The target is an acyl carrier protein from an unclassified Streptomyces, and the sequence used here may be just one domain of it.

Target sequence: MTPTNQLITRLLTDEFGVSADRLVPGATVRQLGLDSLSIAELALLLEEGTGINIENQLTEHSTLAELTTALTPMPQVSAAMG

Starting binder, a 66-residue minibinder: PSKVEKKMARGEEIFDKLYRRFIEAGGGSEEIVKKFLRRFLLLFNAFMEELEKAKIEDELERLLNN

Here is the predicted structure of the unmutated complex.
Amino acid sequence: MTPTNQLITRLLTDEFGVSADRLVPGATVRQLGLDSLSIAELALLLEEGTGINIENQLTEHSTLAELTTALTPMPQVSAAMG
Amino acid sequence: PSKVEKKMARGEEIFDKLYRRFIEAGGGSEEIVKKFLRRFLLLFNAFMEELEKAKIEDELERLLNN
């Protein structure tokens, strides 16, 4: 529902051909079928759309939920102590 | 086409996009140049990893088909 989630969904479906049904919060980019080159391209496209550089944070093990957190304008608050 | 050929074509597409975005961004400011270089290194490292995997896979298929 967030604009960040909408961007992630649009990029994965439109640029990488991932079925929208597979875009669940716990899915890793590896599970969605992205190879290392696609992951790097995704990081660049997300930075272009959000202004947030995640090239050092995005890995094949990153989940969609983690991507949303990393692309939130204040990502440190999402890691707040319980 | 072979897996290497597919990866080469994808790499060419991605690097062309990177270059064009660099040019469209103005291409001359220190900030834009630093972003381009960082992104190039990221993409190049990932591309070389995928190319090496594709070379191994193509070689295996060649051996299995002979």

The target's site is mostly helical. Leu37, Ala40, Ala43 and Leu44 offer a nonpolar surface, accompanied by Ser36, Ser38 and the acidic Asp35, Glu41, Glu47, Glu48 and Glu55. The binder faces it with two helices. All structures and binding effects here come from computation, not from experiment. Each round makes one or more swaps in the reference, meaning the best design so far, which at first is the starting binder.

What happens with isoleucine in place of the binder's Lys17 and valine in place of Arg39? Lys17, on the first helix, forms a salt bridge with the target's Glu41, while Arg39, on the second, rests on the target's Leu44 and pairs with Glu47. The result is a large predicted loss, with no reliable placement of the binder. Removing positive charges that face acids may be responsible, though neither swap can be blamed individually.

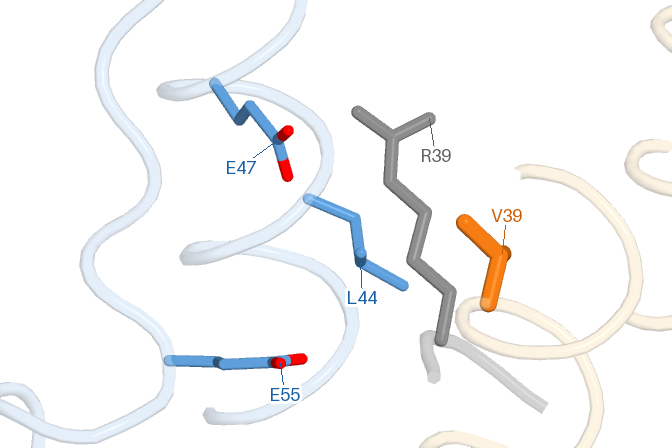
Valine in place of binder Arg39 near target Leu44, Glu47 and Glu55, with the old side chain gray, the new one orange and target residues blue. Each close-up shows one of several predicted models, with close polar atoms joined by dashes; the discussion ignores those that don't recur across predictions.

How does the binder fare with tyrosine in place of Arg10, arginine in place of Leu43, isoleucine in place of Ala46 and glutamine in place of Glu50? On the target, Arg10 meets Leu37, Ser38 and Glu41; Leu43 covers Ala40 and Leu44; Ala46 touches Ser36 and Leu37; and Glu50 hydrogen-bonds to Ser36. Computed binding goes down sharply, and the pose becomes uncertain. Putting a charge against the nonpolar surface is one plausible cause among several.

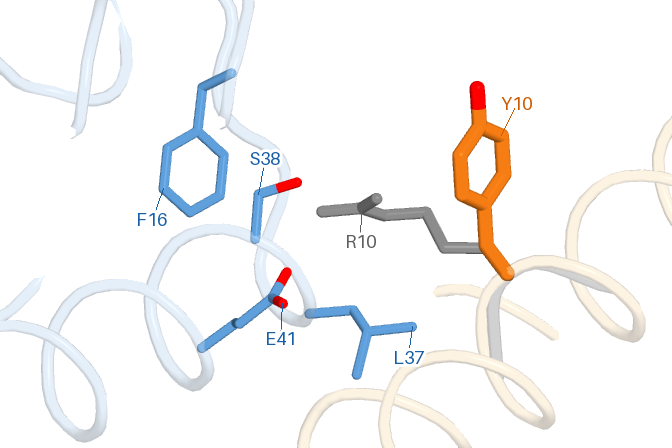
Tyrosine in place of binder Arg10, overlaid on the reference pose, with target Phe16, Leu37, Ser38 and Glu41.

What about glycine in place of Arg10, on its own? The arginine lies against the target's Leu37, hydrogen-bonds to Ser38 and forms a salt bridge with Glu41. Predicted binding holds about level, so the reference stays. Glycine makes no lasting contact, while the binder's Leu43 now reaches target Leu37 and its Arg38 stops packing against target Glu55. Despite its varied contacts, Arg10 appears dispensable.

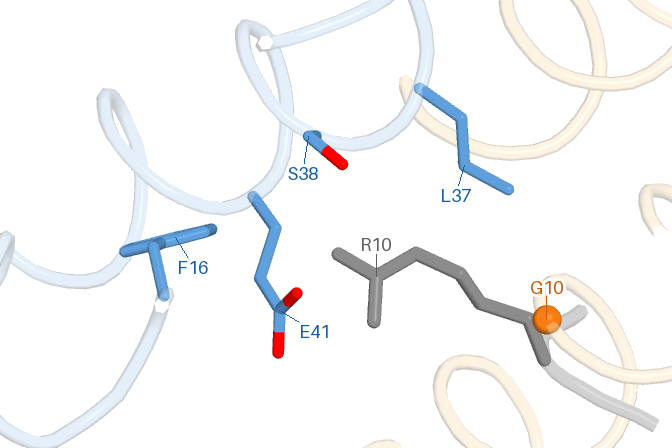
Glycine in place of binder Arg10, with target Phe16, Leu37, Ser38 and Glu41.

What follows from methionine in place of Leu18 and arginine in place of Glu49? The binder's Leu18 has no consistent contact with the target, and Glu49 only grazes target Ser36. The modelled interface is essentially unchanged, and neither swap is kept. The new side chains are just as uninvolved, which probably explains why even a charge reversal passes unnoticed. Elsewhere, binder Arg10 and Arg38 lose their packing against target Leu37 and Glu55, respectively.

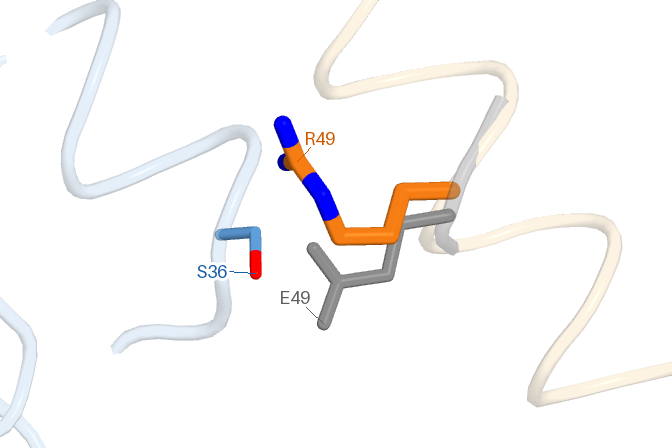
Arginine in place of binder Glu49, with target Ser36.

How do tyrosine in place of Lys17 and methionine in place of Glu50 play out? The binder's Lys17 pairs with target Glu41. Its Glu50 sits close to the like-charged Asp35 of the target and hydrogen-bonds to both the side chain and the backbone of Ser36. The modelled interface deteriorates badly, leaving no dependable pose. Tyrosine cannot form the salt bridge and methionine is a poor hydrogen-bond partner, so either or both could be at fault.

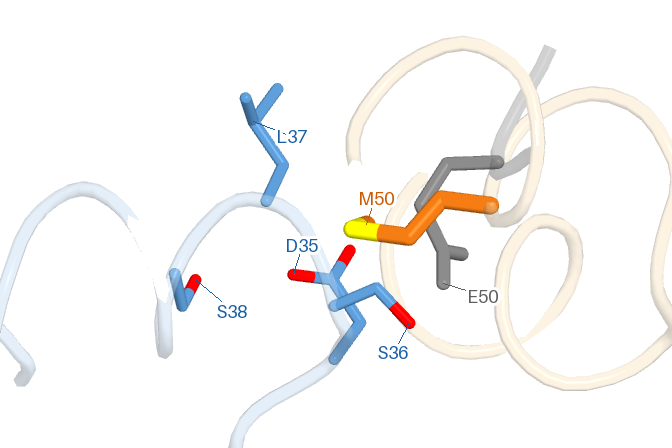
Methionine in place of binder Glu50, overlaid on the reference pose, with target Asp35, Ser36, Leu37 and Ser38.

What does aspartate in place of Leu42 do? This leucine on the binder's second helix lies against the target's Ala40 and Glu55. The predicted loss is large, and the binder can no longer be placed with confidence. A short, negative side chain probably covers the alanine poorly and is repelled by the glutamate.

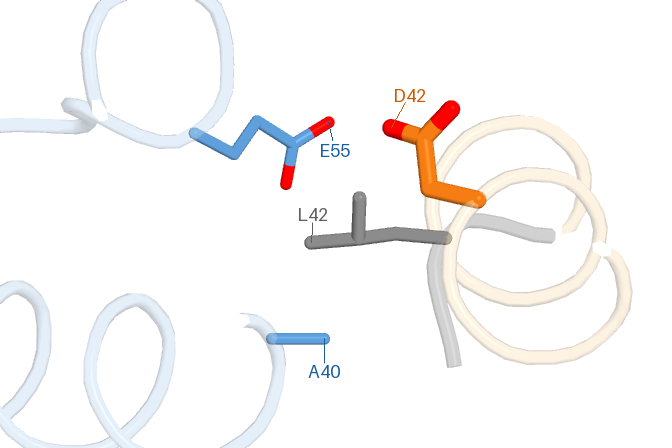
Aspartate in place of binder Leu42, with target Ala40 and Glu55.

What is the effect of methionine in place of Arg39? The arginine leans on the target's Leu44 and forms a salt bridge with Glu47. Computed binding hardly moves, and the reference stands. Methionine keeps the Leu44 contact without the bridge, and binder Arg38 loses its packing against target Glu55. A long side chain that covers the leucine seems sufficient here, charged or not.

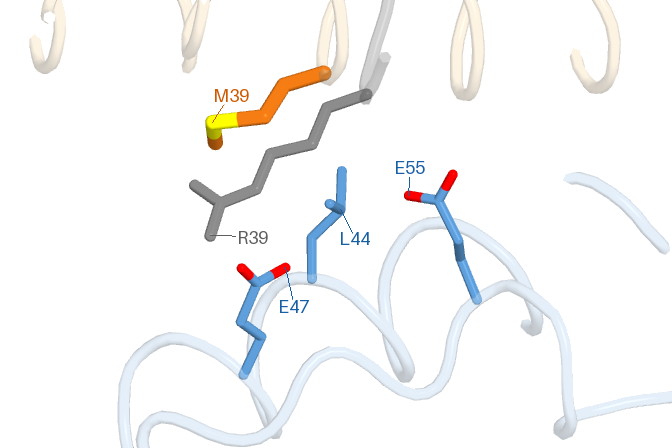
Methionine in place of binder Arg39, with target Leu44, Glu47 and Glu55.

Where do tryptophan in place of Leu43 and glutamine in place of Phe47 lead? The binder's Leu43 sits against target Ala40 and Leu44, and its Phe47 against target Leu37. Computed binding goes down steeply, and no trustworthy pose emerges. Tryptophan may crowd the center of the interface, and polar glutamine may be a poor cover for a leucine, but their effects cannot be separated.

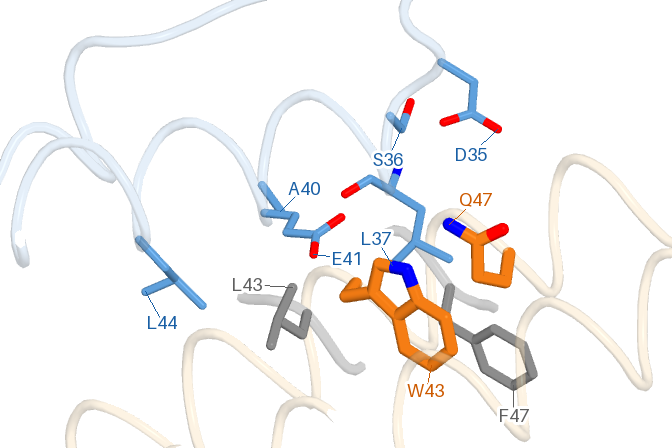
Tryptophan in place of binder Leu43 and glutamine in place of Phe47, overlaid on the reference pose, with target Asp35, Ser36, Leu37, Ala40, Glu41 and Leu44.

What comes of arginine in place of Glu50 alone? The glutamate hydrogen-bonds to the target's Ser36 while lying next to Asp35, another negative charge. A large predicted loss follows, with the binder's position left unresolved. Although arginine could in principle pair with Asp35, its side chain donates hydrogen bonds where a carboxylate accepts them. The bonds to Ser36 apparently matter more than the repulsion.

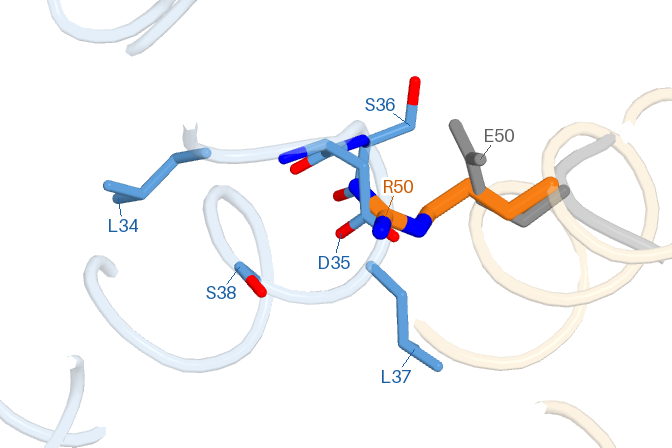
Arginine in place of binder Glu50, overlaid on the reference pose, with target Leu34, Asp35, Ser36, Leu37 and Ser38.

How does tyrosine in place of Leu42 turn out? The leucine touches the target's Ala40 and Glu55. The modelled interface improves, and this design becomes the reference. Tyrosine retains those partners and also reaches target Ala43 and Leu44, although binder Arg10 loses its bridge to target Glu41. The broad ring probably covers nonpolar surface that leucine leaves open and aspartate would suit badly.

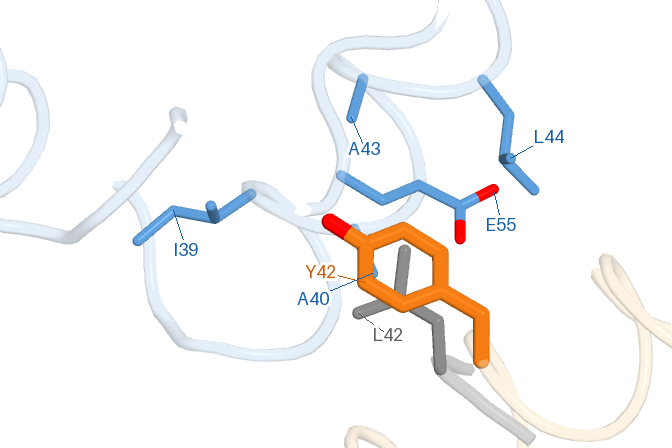
Tyrosine in place of binder Leu42, with target Ile39, Ala40, Ala43, Leu44 and Glu55.

What results from arginine in place of Lys17, serine in place of Arg21, histidine in place of Tyr42 and lysine in place of Glu50? Lys17 and Arg21 pair with the target's Glu41 and Glu48, Tyr42 spans its Ala40, Ala43, Leu44 and Glu55, and Glu50 bonds to its Ser36. There is a heavy predicted loss and no credible pose. Lysine at position 50 echoes the earlier arginine, but the other swaps may contribute too.

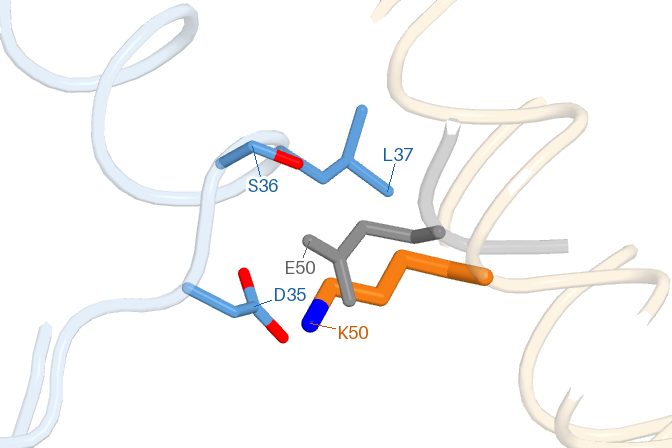
Lysine in place of binder Glu50, with target Asp35, Ser36 and Leu37.

What about glutamate in place of Arg10 together with lysine in place of Arg21? In this reference, Arg10 pairs with the target's Asp35 and contacts Leu37 and Ser38, while Arg21 pairs with Glu48. Computed binding goes up, and both swaps are carried forward. Lys21 preserves the Glu48 bridge. Glu10 still touches Leu37 but puts a like charge near Asp35, and binder Arg39 loses a bridge to Glu48. These contacts do not explain the gain.

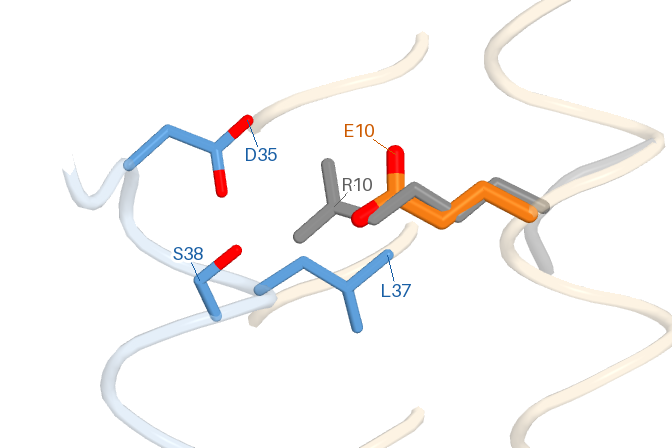
Glutamate in place of binder Arg10, with target Asp35, Leu37 and Ser38.

What does methionine in place of Phe47 bring? The binder's phenylalanine rests on target Leu37. The prediction is much the same, so phenylalanine stays. Methionine touches the same leucine, and binder Arg39 regains its bridge to target Glu48. This position seems to need nonpolar bulk more than an aromatic ring.

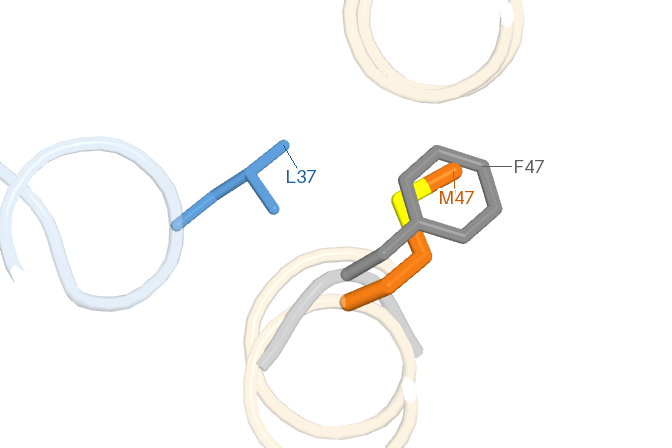
Methionine in place of binder Phe47, with target Leu37.

How does the design respond to threonine in place of Ser2, arginine in place of Lys6, phenylalanine in place of Gly11 and aspartate in place of Ser29? Gly11, on the first helix, just brushes the target's Leu37, and the others have no regular contact. The combination brings a predicted gain and becomes the reference. Only Phe11 engages the target, settling against Leu37. Filling the space beside that leucine is a likely explanation, though this round does not isolate it.

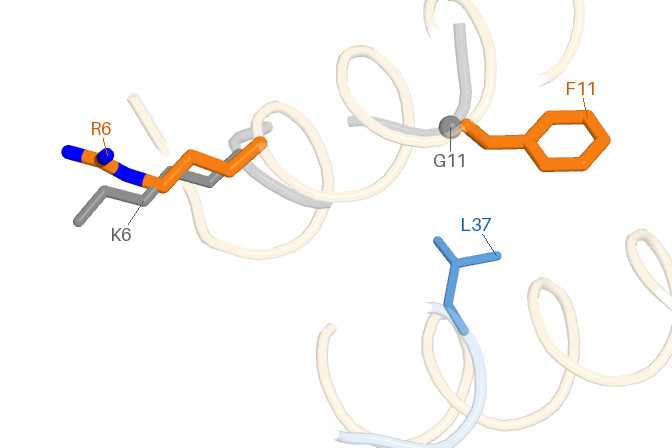
Phenylalanine in place of binder Gly11 and arginine in place of Lys6, with target Leu37.

What happens with isoleucine in place of Phe11 and phenylalanine in place of Tyr42? Phe11 covers the target's Leu37, and Tyr42 lies across its Ala40, Ala43, Leu44 and Glu55. The modelled interface deteriorates, and the swaps are dropped. Both new residues keep the same partners, and binder Ala46 adds a contact with Leu37, so the contacts give no clear reason. The lost ring at position 11 or the lost hydroxyl at 42 might matter.

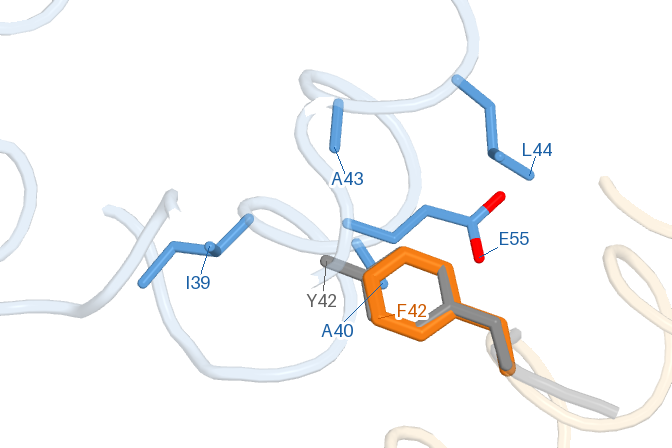
Phenylalanine in place of binder Tyr42, with target Ile39, Ala40, Ala43, Leu44 and Glu55.

What is the outcome of tyrosine in place of Leu18? This first-helix leucine makes no sustained contact with the target. Computed binding goes down, so leucine remains. Tyrosine does reach the target's Leu44 and Glu48, hydrogen-bonding to the latter, but binder Phe47 loses its contact with target Leu37. The rigid ring may shift the binder in a way that the flexible methionine tried earlier does not, so that new contacts come at a cost elsewhere.

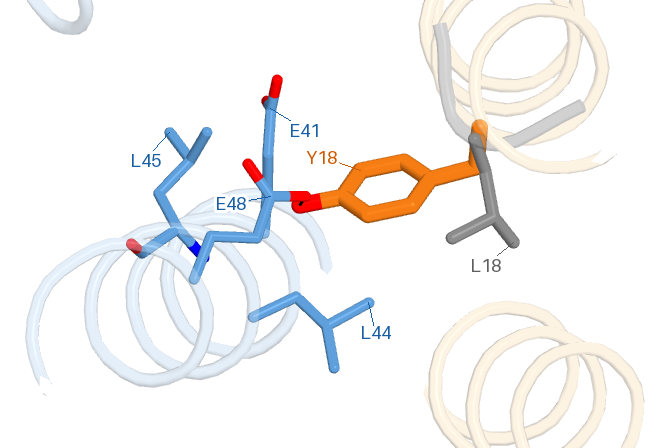
Tyrosine in place of binder Leu18, with target Glu41, Leu44, Leu45 and Glu48.

How do tyrosine in place of Lys21 and tyrosine in place of Arg38 fare? Lys21 forms a salt bridge with the target's Glu48, and Arg38 with its Glu47 and Glu55. The pair gives a large predicted loss. Tyr21 still lies against Glu48, and Tyr38 touches and hydrogen-bonds to Glu55, but the bridges are gone. Neutral contacts seem a poor substitute for positive charge along this acidic edge, though each swap's share is unknown.

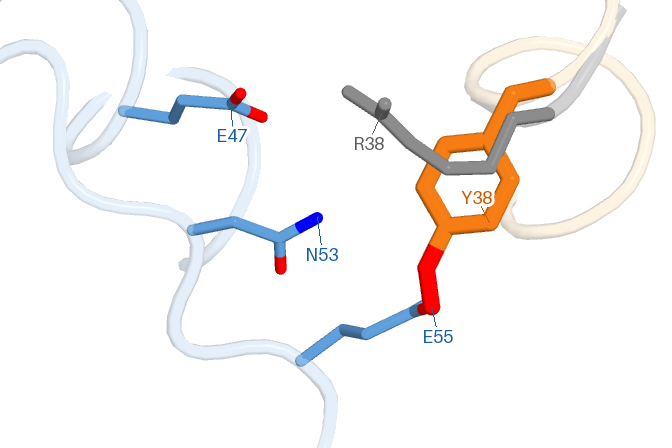
Tyrosine in place of binder Arg38, with target Glu47, Asn53 and Glu55.

What does asparagine in place of Phe11 do? The binder's ring sits against target Leu37. The modelled interface deteriorates severely. Asparagine scarcely reaches the leucine, and binder Phe47 loses contact with it as well. A small polar group probably cannot sustain the nonpolar cluster around Leu37, which supports the idea that Phe11 contributed to the earlier predicted gain.

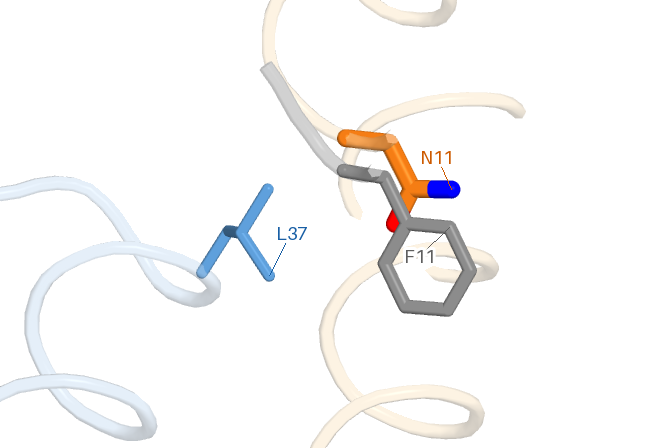
Asparagine in place of binder Phe11, with target Leu37.

What follows from glutamine in place of Arg38 and glutamine in place of Leu43? Arg38 pairs with the target's Glu47 and Glu55, while Leu43 lies across its Leu37, Ala40 and Leu44. Computed binding goes down a long way, and the reference is retained. Gln38 has no stable partner, and Gln43 keeps only Ala40, hydrogen-bonding to its backbone. Other contacts rearrange, with binder Phe11 leaving target Leu37 and binder Arg39 leaving target Leu44 and pairing with Glu55. Lost charge pairing and weaker nonpolar packing may both contribute.

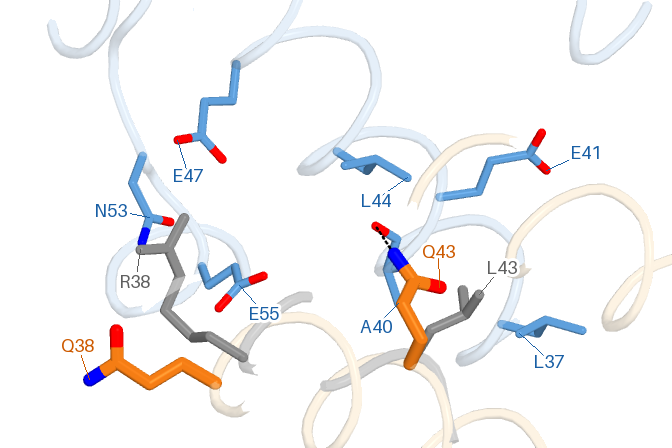
Glutamine in place of both binder Leu43 and Arg38, with target Leu37, Ala40, Glu41, Leu44, Glu47, Asn53 and Glu55.

The best design overall carries Thr2, Arg6, Glu10, Phe11, Lys21, Asp29 and Tyr42. It shows a large predicted gain over the start, and its interface is modelled with confidence.

Final binder: PTKVERKMAEFEEIFDKLYRKFIEAGGGDEEIVKKFLRRFLYLFNAFMEELEKAKIEDELERLLNN

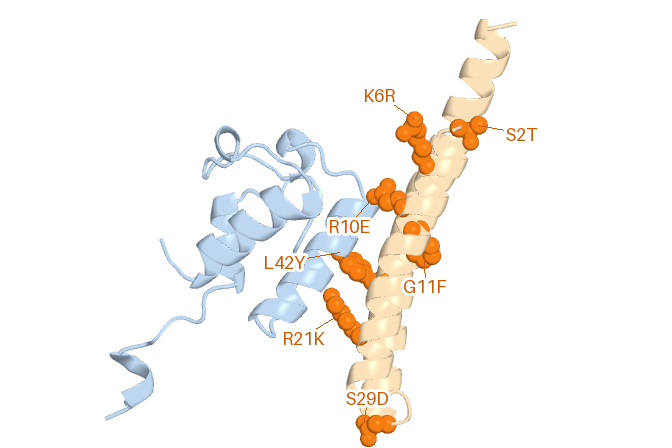
The whole final complex, with the target pale blue, the binder pale orange and side chains that differ from the start shown as orange spheres.

The predictions favor a binder that covers the target's nonpolar center. Around target Leu37, that means phenylalanine at binder position 11, supported by Ile14 and by phenylalanine or methionine at 47. Over target Ala40, Ala43 and Leu44, tyrosine at 42 is preferred, with leucine beside it at 43, although 43 was only changed alongside other positions. Glutamate at 50 is favored for its hydrogen bonds to target Ser36, despite the nearby Asp35.

Around that center, the predictions favor keeping positive side chains opposite the target's acids: Lys17 facing Glu41, Lys21 facing Glu48, and Arg38 facing Glu47 and Glu55. The evidence for these comes from combined swaps, and not every salt bridge is needed, since Arg10 and Arg39 can each be replaced at little predicted cost. The clearest things to avoid are a negative charge at 42, a positive charge at 50, a small polar residue at 11 and a tyrosine at 18.